Designing a minibinder for a SpaA-like prealbumin fold domain-containing protein

The target is a SpaA-like prealbumin fold domain-containing protein from Bacteroidota.

Target sequence: MRKAGFIFLIGLSLASFRTVQLFNTSLTITVRDEVGNTVAGASVKLFETEENYTKETNSIAEGTTDAKGVAKFKKLKPAAYFVLVKKDDKDNAGGGEKIGKLEEGKFNKVTIVIQ

Starting binder: SEDDEIVYIDIGFEADDPDGPDVKFGLEVTRKNAAIIVDLMKELNEDGDINVRVAEEPPPDFKKSDPDELYKYLKERYGDKADKAIEELKKILQ

Backbone model:
Amino acid sequence: MRKAGFIFLIGLSLASFRTVQLFNTSLTITVRDEVGNTVAGASVKLFETEENYTKETNSIAEGTTDAKGVAKFKKLKPAAYFVLVKKDDKDNAGGGEKIGKLEEGKFNKVTIVIQ
Amino acid sequence: SEDDEIVYIDIGFEADDPDGPDVKFGLEVTRKNAAIIVDLMKELNEDGDINVRVAEEPPPDFKKSDPDELYKYLKERYGDKADKAIEELKKILQ
């Protein structure tokens, strides 16, 4: 009885430690060329699946890199994404197409190289 | 009461410069006051640029901040929109 009561109290204590939080998951993408310069005006698209990425359909977010080579995507699900980056004849094919699972409640930052 | 238990809150603001660090403030508050802080930050969080994490134990990188620096930062970042939040925070922070 005492061991069961002790376990019960510990379980209640753990459950009662849940608190209200505010979580926003964002992704900031910096685009660079193969020599390390930032690339402004690059098209950046996010896809939830490899199929959507390959077909270039049903992107969940799209943006263009600013003067510092940065595109920012806010209020994302904490999931993995596929990213398509294009500028002129350069793209990110063969490197950095898949972004791993974003960390929930974090301002995620990724650099993508095009060539 | 669980409302009176001390918790550790981290309030994070997304950096304007992607090469710069995000801005973070750590506070030790009662669980009741942590909930109030979260609600106040939700009111300022129109652009999804504020994260608030509450923990029962201090995280390894937890650093207690001066509340006056938080008030100054909120005013600099949000201008007059932060006035109500700053007023309410001053009532509950030491």

All structures and binding outcomes described here are computed predictions, not measurements.

Q: What does Asn45Asp, in a binder loop, do to the starting design?

A: Predicted affinity increases, and this mutant becomes the current lead. Asp45 keeps the hydrogen bond to target Asn24 but stops touching target Leu22. Binder Asp49 gains a salt bridge to target Lys74, while binder Asn51 loses one hydrogen bond to Asn24. Extra negative charge may suit this lysine-rich surface.

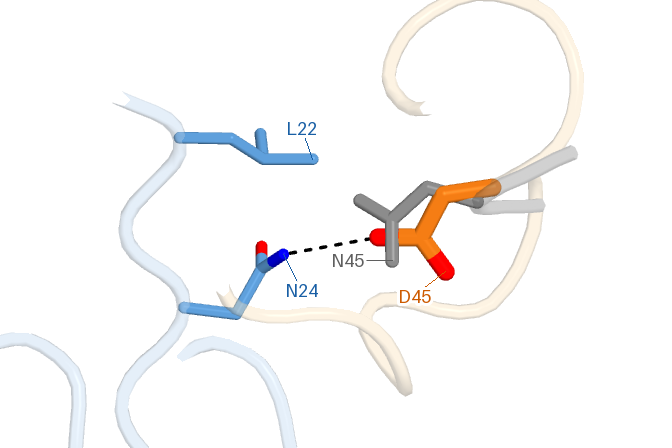
Asn45Asp beside target Leu22 and Asn24, with the old side chain gray, the new one orange and target residues blue. The close-ups each come from a single predicted structure, whose polar contacts are dashed; the discussion ignores those that don't recur across predictions.

Q: How does Gly12Asp + Glu14Arg + Glu56Tyr fare?

A: It is a far poorer predicted binder, with no reliable bound arrangement. In the current lead, Gly12 and Glu56 make little or no contact, but loop residue Glu14 hydrogen-bonds to target Ser26 and Thr28 and pairs with target Lys72. Reversing its charge is a plausible cause, though not an isolated one.

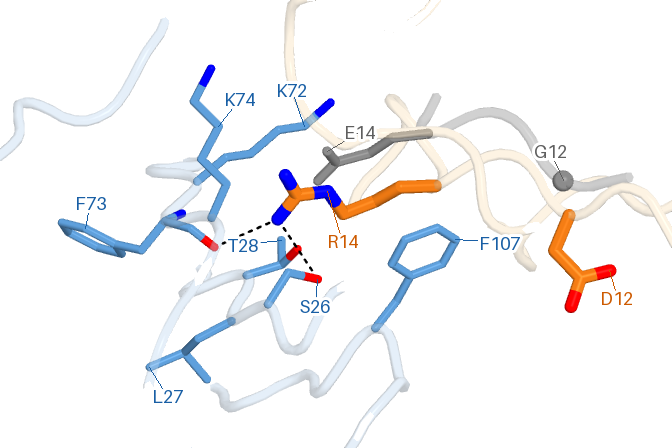
Glu14Arg and Gly12Asp, with target Ser26, Thr28, Lys72 and Phe107.

Q: What follows from Val54Pro in the binder's third strand?

A: The change is predicted to stabilize the complex and is carried forward. Packing moves from target Val20 to Gln21, and binder Gly20 loses its backbone hydrogen bond to target Lys109. Proline's rigidity may help; the contacts alone do not explain the gain.

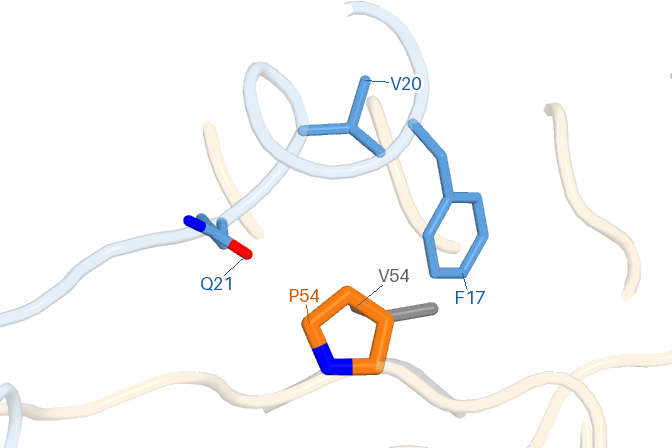
Val54Pro near target Phe17, Val20 and Gln21.

Q: What happens with the loop change Gly48Glu?

A: Predicted affinity decreases. Glycine only grazes the target, whereas glutamate contacts target Lys74 and forms a salt bridge with Lys75. Other salt bridges appear too, but binder Glu14, Ala15 and Asp22 each lose a contact, which may outweigh the gains.

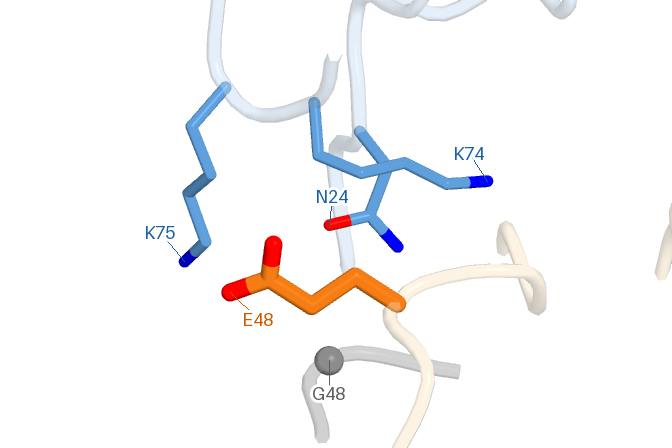
Gly48Glu with target Asn24, Lys74 and Lys75.

Q: How does Asp45Arg compare with the current lead?

A: It is predicted to destabilize the complex greatly. Arginine rests against target Leu22 but gives up the hydrogen bond to target Asn24, and binder Asp49 loses its salt bridge. Both asparagine and aspartate make that hydrogen bond, suggesting that a short acceptor fits here.

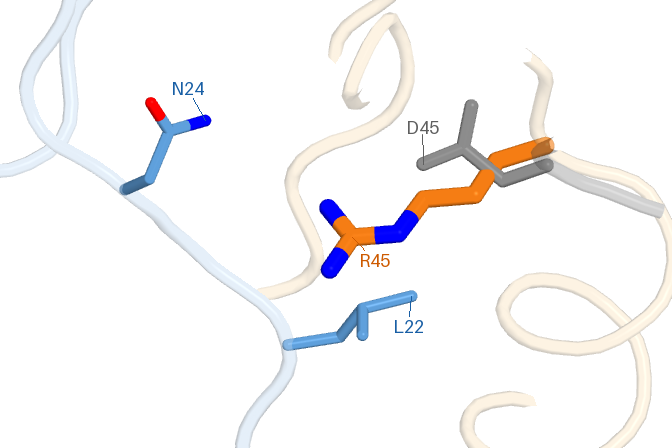
Asp45Arg near target Leu22 and Asn24, with the old binder overlaid on the new pose.

Q: What is the effect of Ile50Val in the third strand?

A: The mutant is a poorer predicted binder. Valine retains both the packing against target Leu22 and the backbone hydrogen bond to target Asn24. With no contact lost, looser packing from the missing carbon is only a guess.

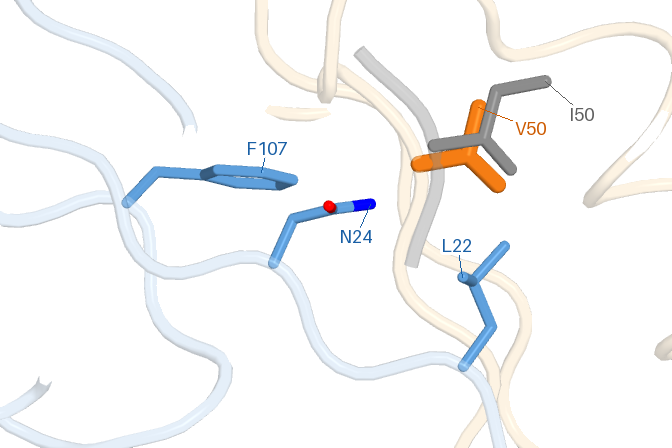
Ile50Val with target Leu22, Asn24 and Phe107.

Q: And Asn51Trp, one position along?

A: Predicted affinity decreases sharply, and the binder cannot be placed with confidence. Asn51 hydrogen-bonds to the backbone of target Asn24 and Gly105 while nestling against target Phe23 and Phe107. A bulky indole probably cannot reproduce that fit.

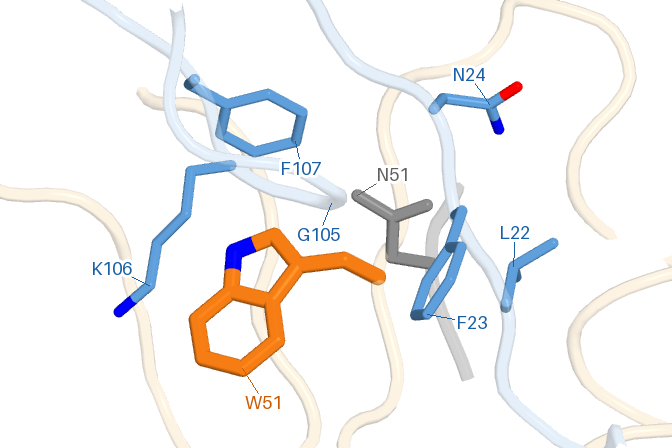
Asn51Trp among target Phe23, Asn24, Gly105 and Phe107.

Q: What does Arg53Tyr do on the same strand?

A: It is predicted to destabilize the complex. Tyrosine still lies against target Phe23 and bonds to the backbone of target Gly105, but loses arginine's bond to the backbone of target Glu104. That apparently matters more than removing a positive charge near target Lys106.

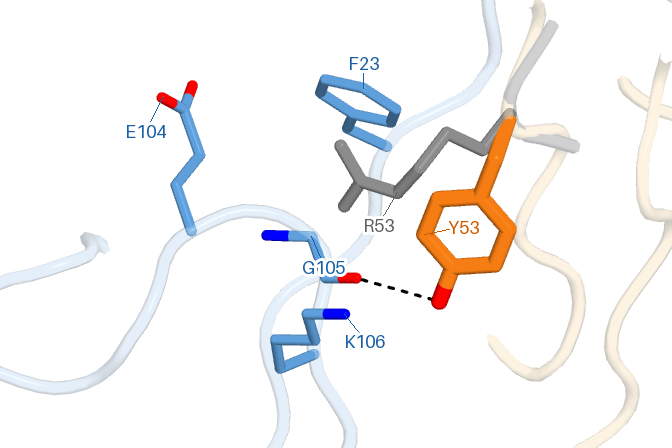
Arg53Tyr with target Phe23, Glu104, Gly105 and Lys106.

Q: How does the neighboring change Val52Ile turn out?

A: Predicted affinity is about the same, so valine stays. Both residues touch target Leu22 and share a backbone-to-backbone hydrogen bond with it, suggesting room for an extra carbon. Binder Asp22 loses its salt bridge to target Lys109 without evident cost.

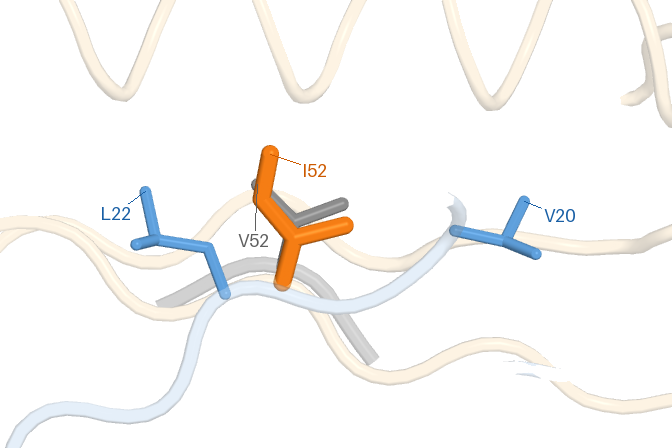
Val52Ile beside target Val20 and Leu22.

Q: What comes of shortening a loop side chain with Glu14Asp?

A: The mutant is a comparable predicted binder and is not kept. Aspartate loses the hydrogen bonds to target Ser26 and Thr28 but keeps the salt bridge to target Lys72 and contact with target Phe107. Charge seems more important here than reach.

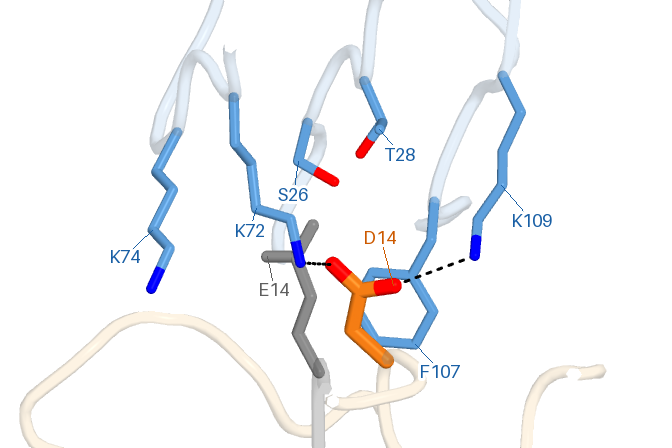
Glu14Asp with target Ser26, Thr28, Lys72 and Phe107.

Q: What is the result of Gly12Tyr + Gly48Asp + Pro54Val?

A: Predicted affinity increases, making this the current lead. Asp48 settles against target Asn24 and pairs with target Lys75. The restored Val54 touches target Thr19 and Gln21, with a backbone hydrogen bond to the latter. Tyr12, in the first strand, only brushes target Phe107, as glycine does. Elsewhere, binder Glu14 replaces Asp49 as the partner of target Lys74, and binder Asp19 pairs with target Arg32. This mutant alone cannot divide the credit.

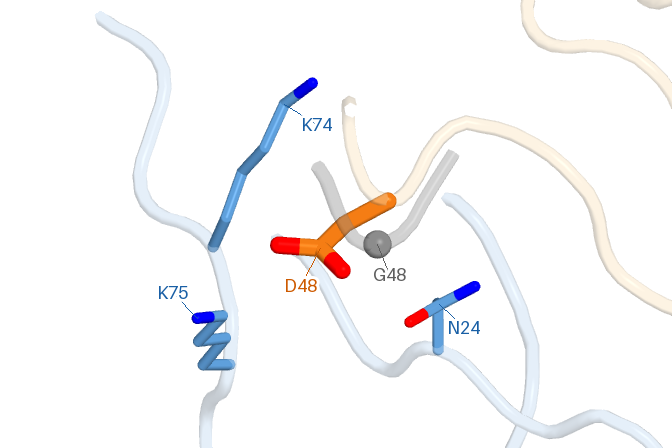
Gly48Asp with target Asn24, Lys74 and Lys75.

Q: How does the new lead respond to Asn51Leu?

A: The change is predicted to destabilize the complex severely. Leucine contacts target Leu22, Gly105 and Phe107, but its side chain cannot hydrogen-bond to the target backbone, and the binder shifts position. Together with the tryptophan result, this points to a need for asparagine's amide.

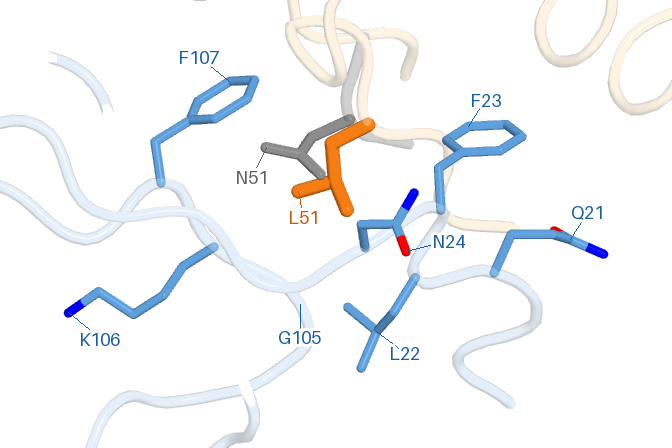
Asn51Leu among target Leu22, Asn24, Gly105 and Phe107.

Q: What about Ala15Gly, in a loop?

A: Predicted affinity is essentially unchanged, and alanine stays. It only skims target Lys72 and Lys109, so probably little is sacrificed when glycine makes no lasting contact.

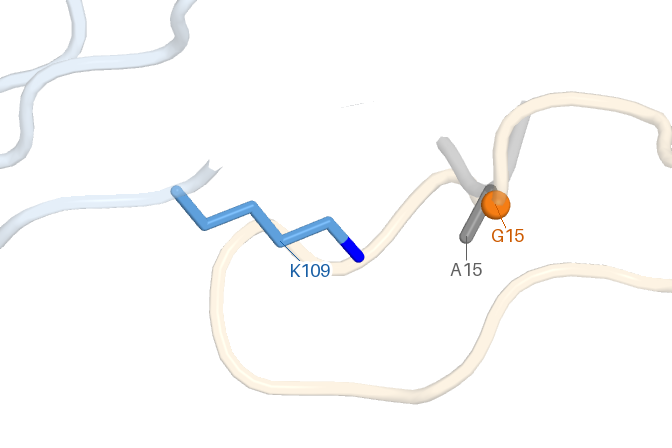
Ala15Gly near target Lys109.

Q: Where does Glu14Tyr + Asp48Leu + Val52Thr stand?

A: It is a poorer predicted binder. Tyr14 and Leu48 still lie against the target but forfeit salt bridges to its Lys72, Lys74 and Lys75. Thr52 adds a hydrogen bond to the backbone of target Leu22. The lost charges may be responsible, though the three effects cannot be separated.

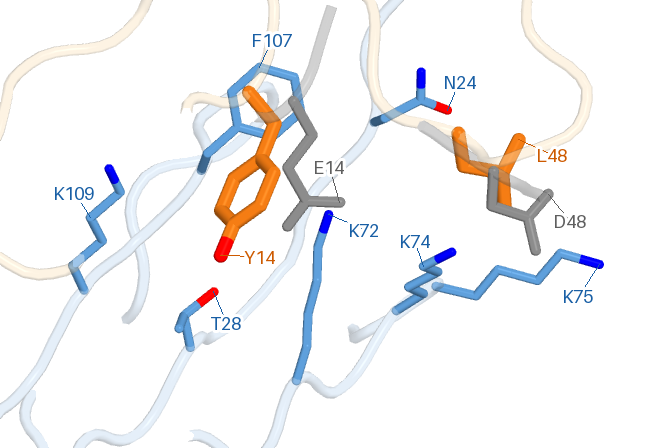
Glu14Tyr and Asp48Leu, with target Lys72, Lys74, Lys75 and Phe107.

Q: What does the charge reversal Glu56Lys do?

A: Predicted stability stays about level, and the change is not adopted. This loop position goes from having no consistent contact to touching target Phe17, while binder Glu14 loses its salt bridge to target Lys74. The effects may be small or may cancel.

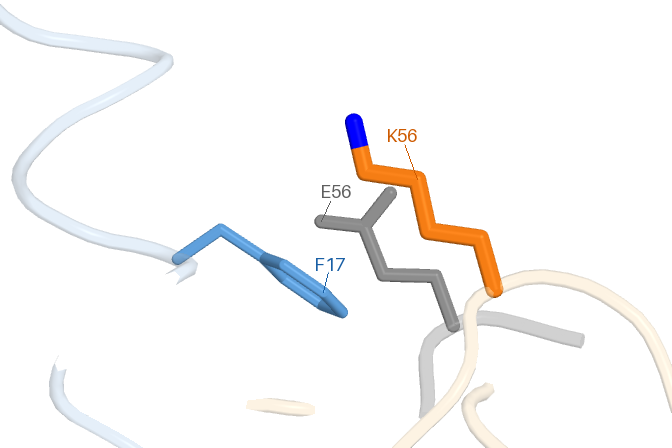
Glu56Lys beside target Phe17.

Q: How does Tyr12Arg + Glu14Arg + Asn51Asp perform?

A: Predicted affinity decreases steeply, and no dependable bound structure emerges. Arg14 would put positive charge where glutamate pairs with target Lys72 and Lys74, and Asp51 lacks the donor that asparagine offers the target backbone. Either could contribute, as could losing Tyr12.

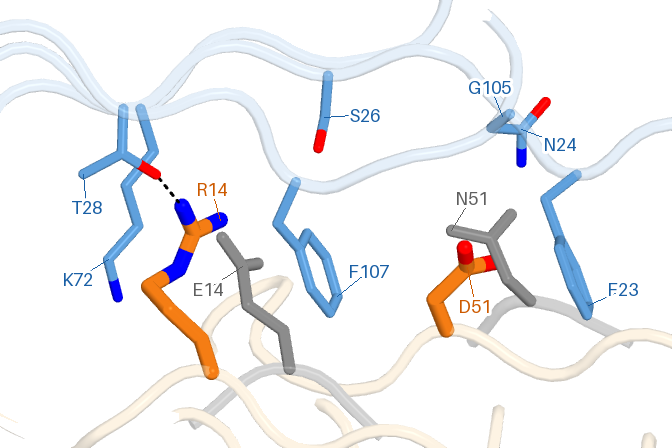
Asn51Asp and Glu14Arg, with target Asn24, Lys72, Gly105 and Phe107.

Q: What happens when Tyr12Gly restores the starting residue?

A: The reversal is predicted to destabilize the complex, so tyrosine contributes in its own right. Both residues make only glancing contact with target Phe107, but with glycine, binder Glu14 loses its salt bridge to target Lys74. Tyrosine may act indirectly by steadying the first strand and adjoining loop.

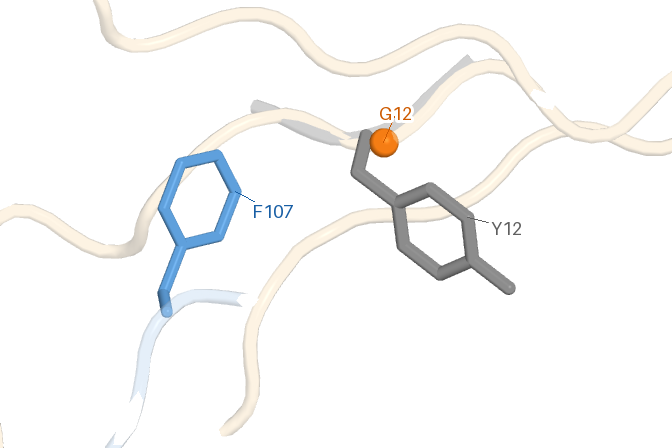
Tyr12Gly near target Phe107.

Q: What does Tyr12Asp + Glu14Ile + Lys42Phe yield?

A: It yields a much poorer predicted binder, whose placement on the target is uncertain. The changes remove Tyr12, the acid that pairs with target Lys72 and Lys74, and a helix lysine that leans on target Leu22. Their individual shares are unknown.

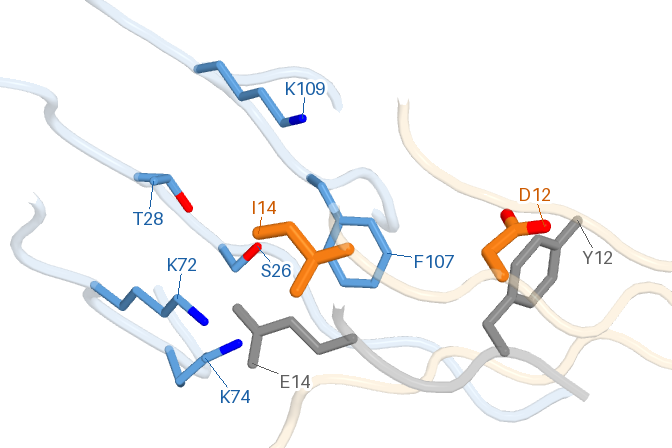
Glu14Ile and Tyr12Asp, with target Lys72, Lys74 and Phe107.

The best design overall carries Gly12Tyr + Asn45Asp + Gly48Asp, with position 54 back at valine, and is a far better predicted binder than the starting design.

Final binder: SEDDEIVYIDIYFEADDPDGPDVKFGLEVTRKNAAIIVDLMKELDEDDDINVRVAEEPPPDFKKSDPDELYKYLKERYGDKADKAIEELKKILQ

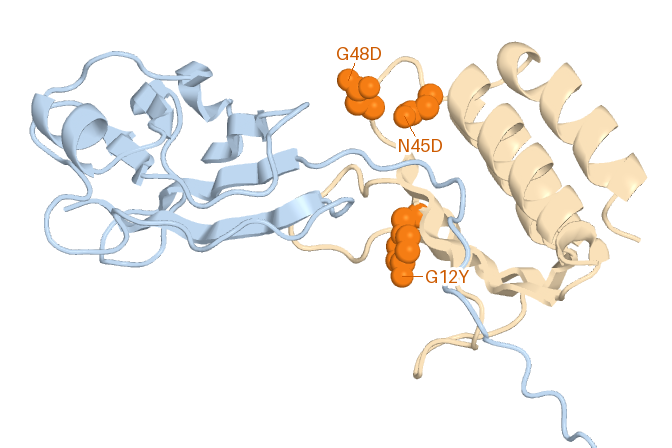
The final complex, with the target pale blue, the binder pale orange and side chains that differ from the start as orange spheres.

The predictions favor a binder whose strand at positions 50 to 54 runs along target residues 19 to 24, held by backbone hydrogen bonds and packing around target Leu22 and Phe23. On that strand they favor isoleucine at 50, valine or isoleucine at 52, arginine at 53, valine or proline at 54 and, above all, asparagine at 51, which bonds to the backbone of target Asn24 and Gly105.

Around the strand, they favor tyrosine at binder position 12 and acidic loops: glutamate or aspartate at 14 facing target Lys72, and aspartate at 45 facing target Asn24. Aspartate at 48 pairs with target Lys75 in the best design, although its separate benefit is untested and glutamate there lowers predicted affinity in an earlier lead. The predictions argue against bulky or nonpolar residues at 51, arginine at 45 and, on the evidence of combined changes only, removing the negative charge at 14.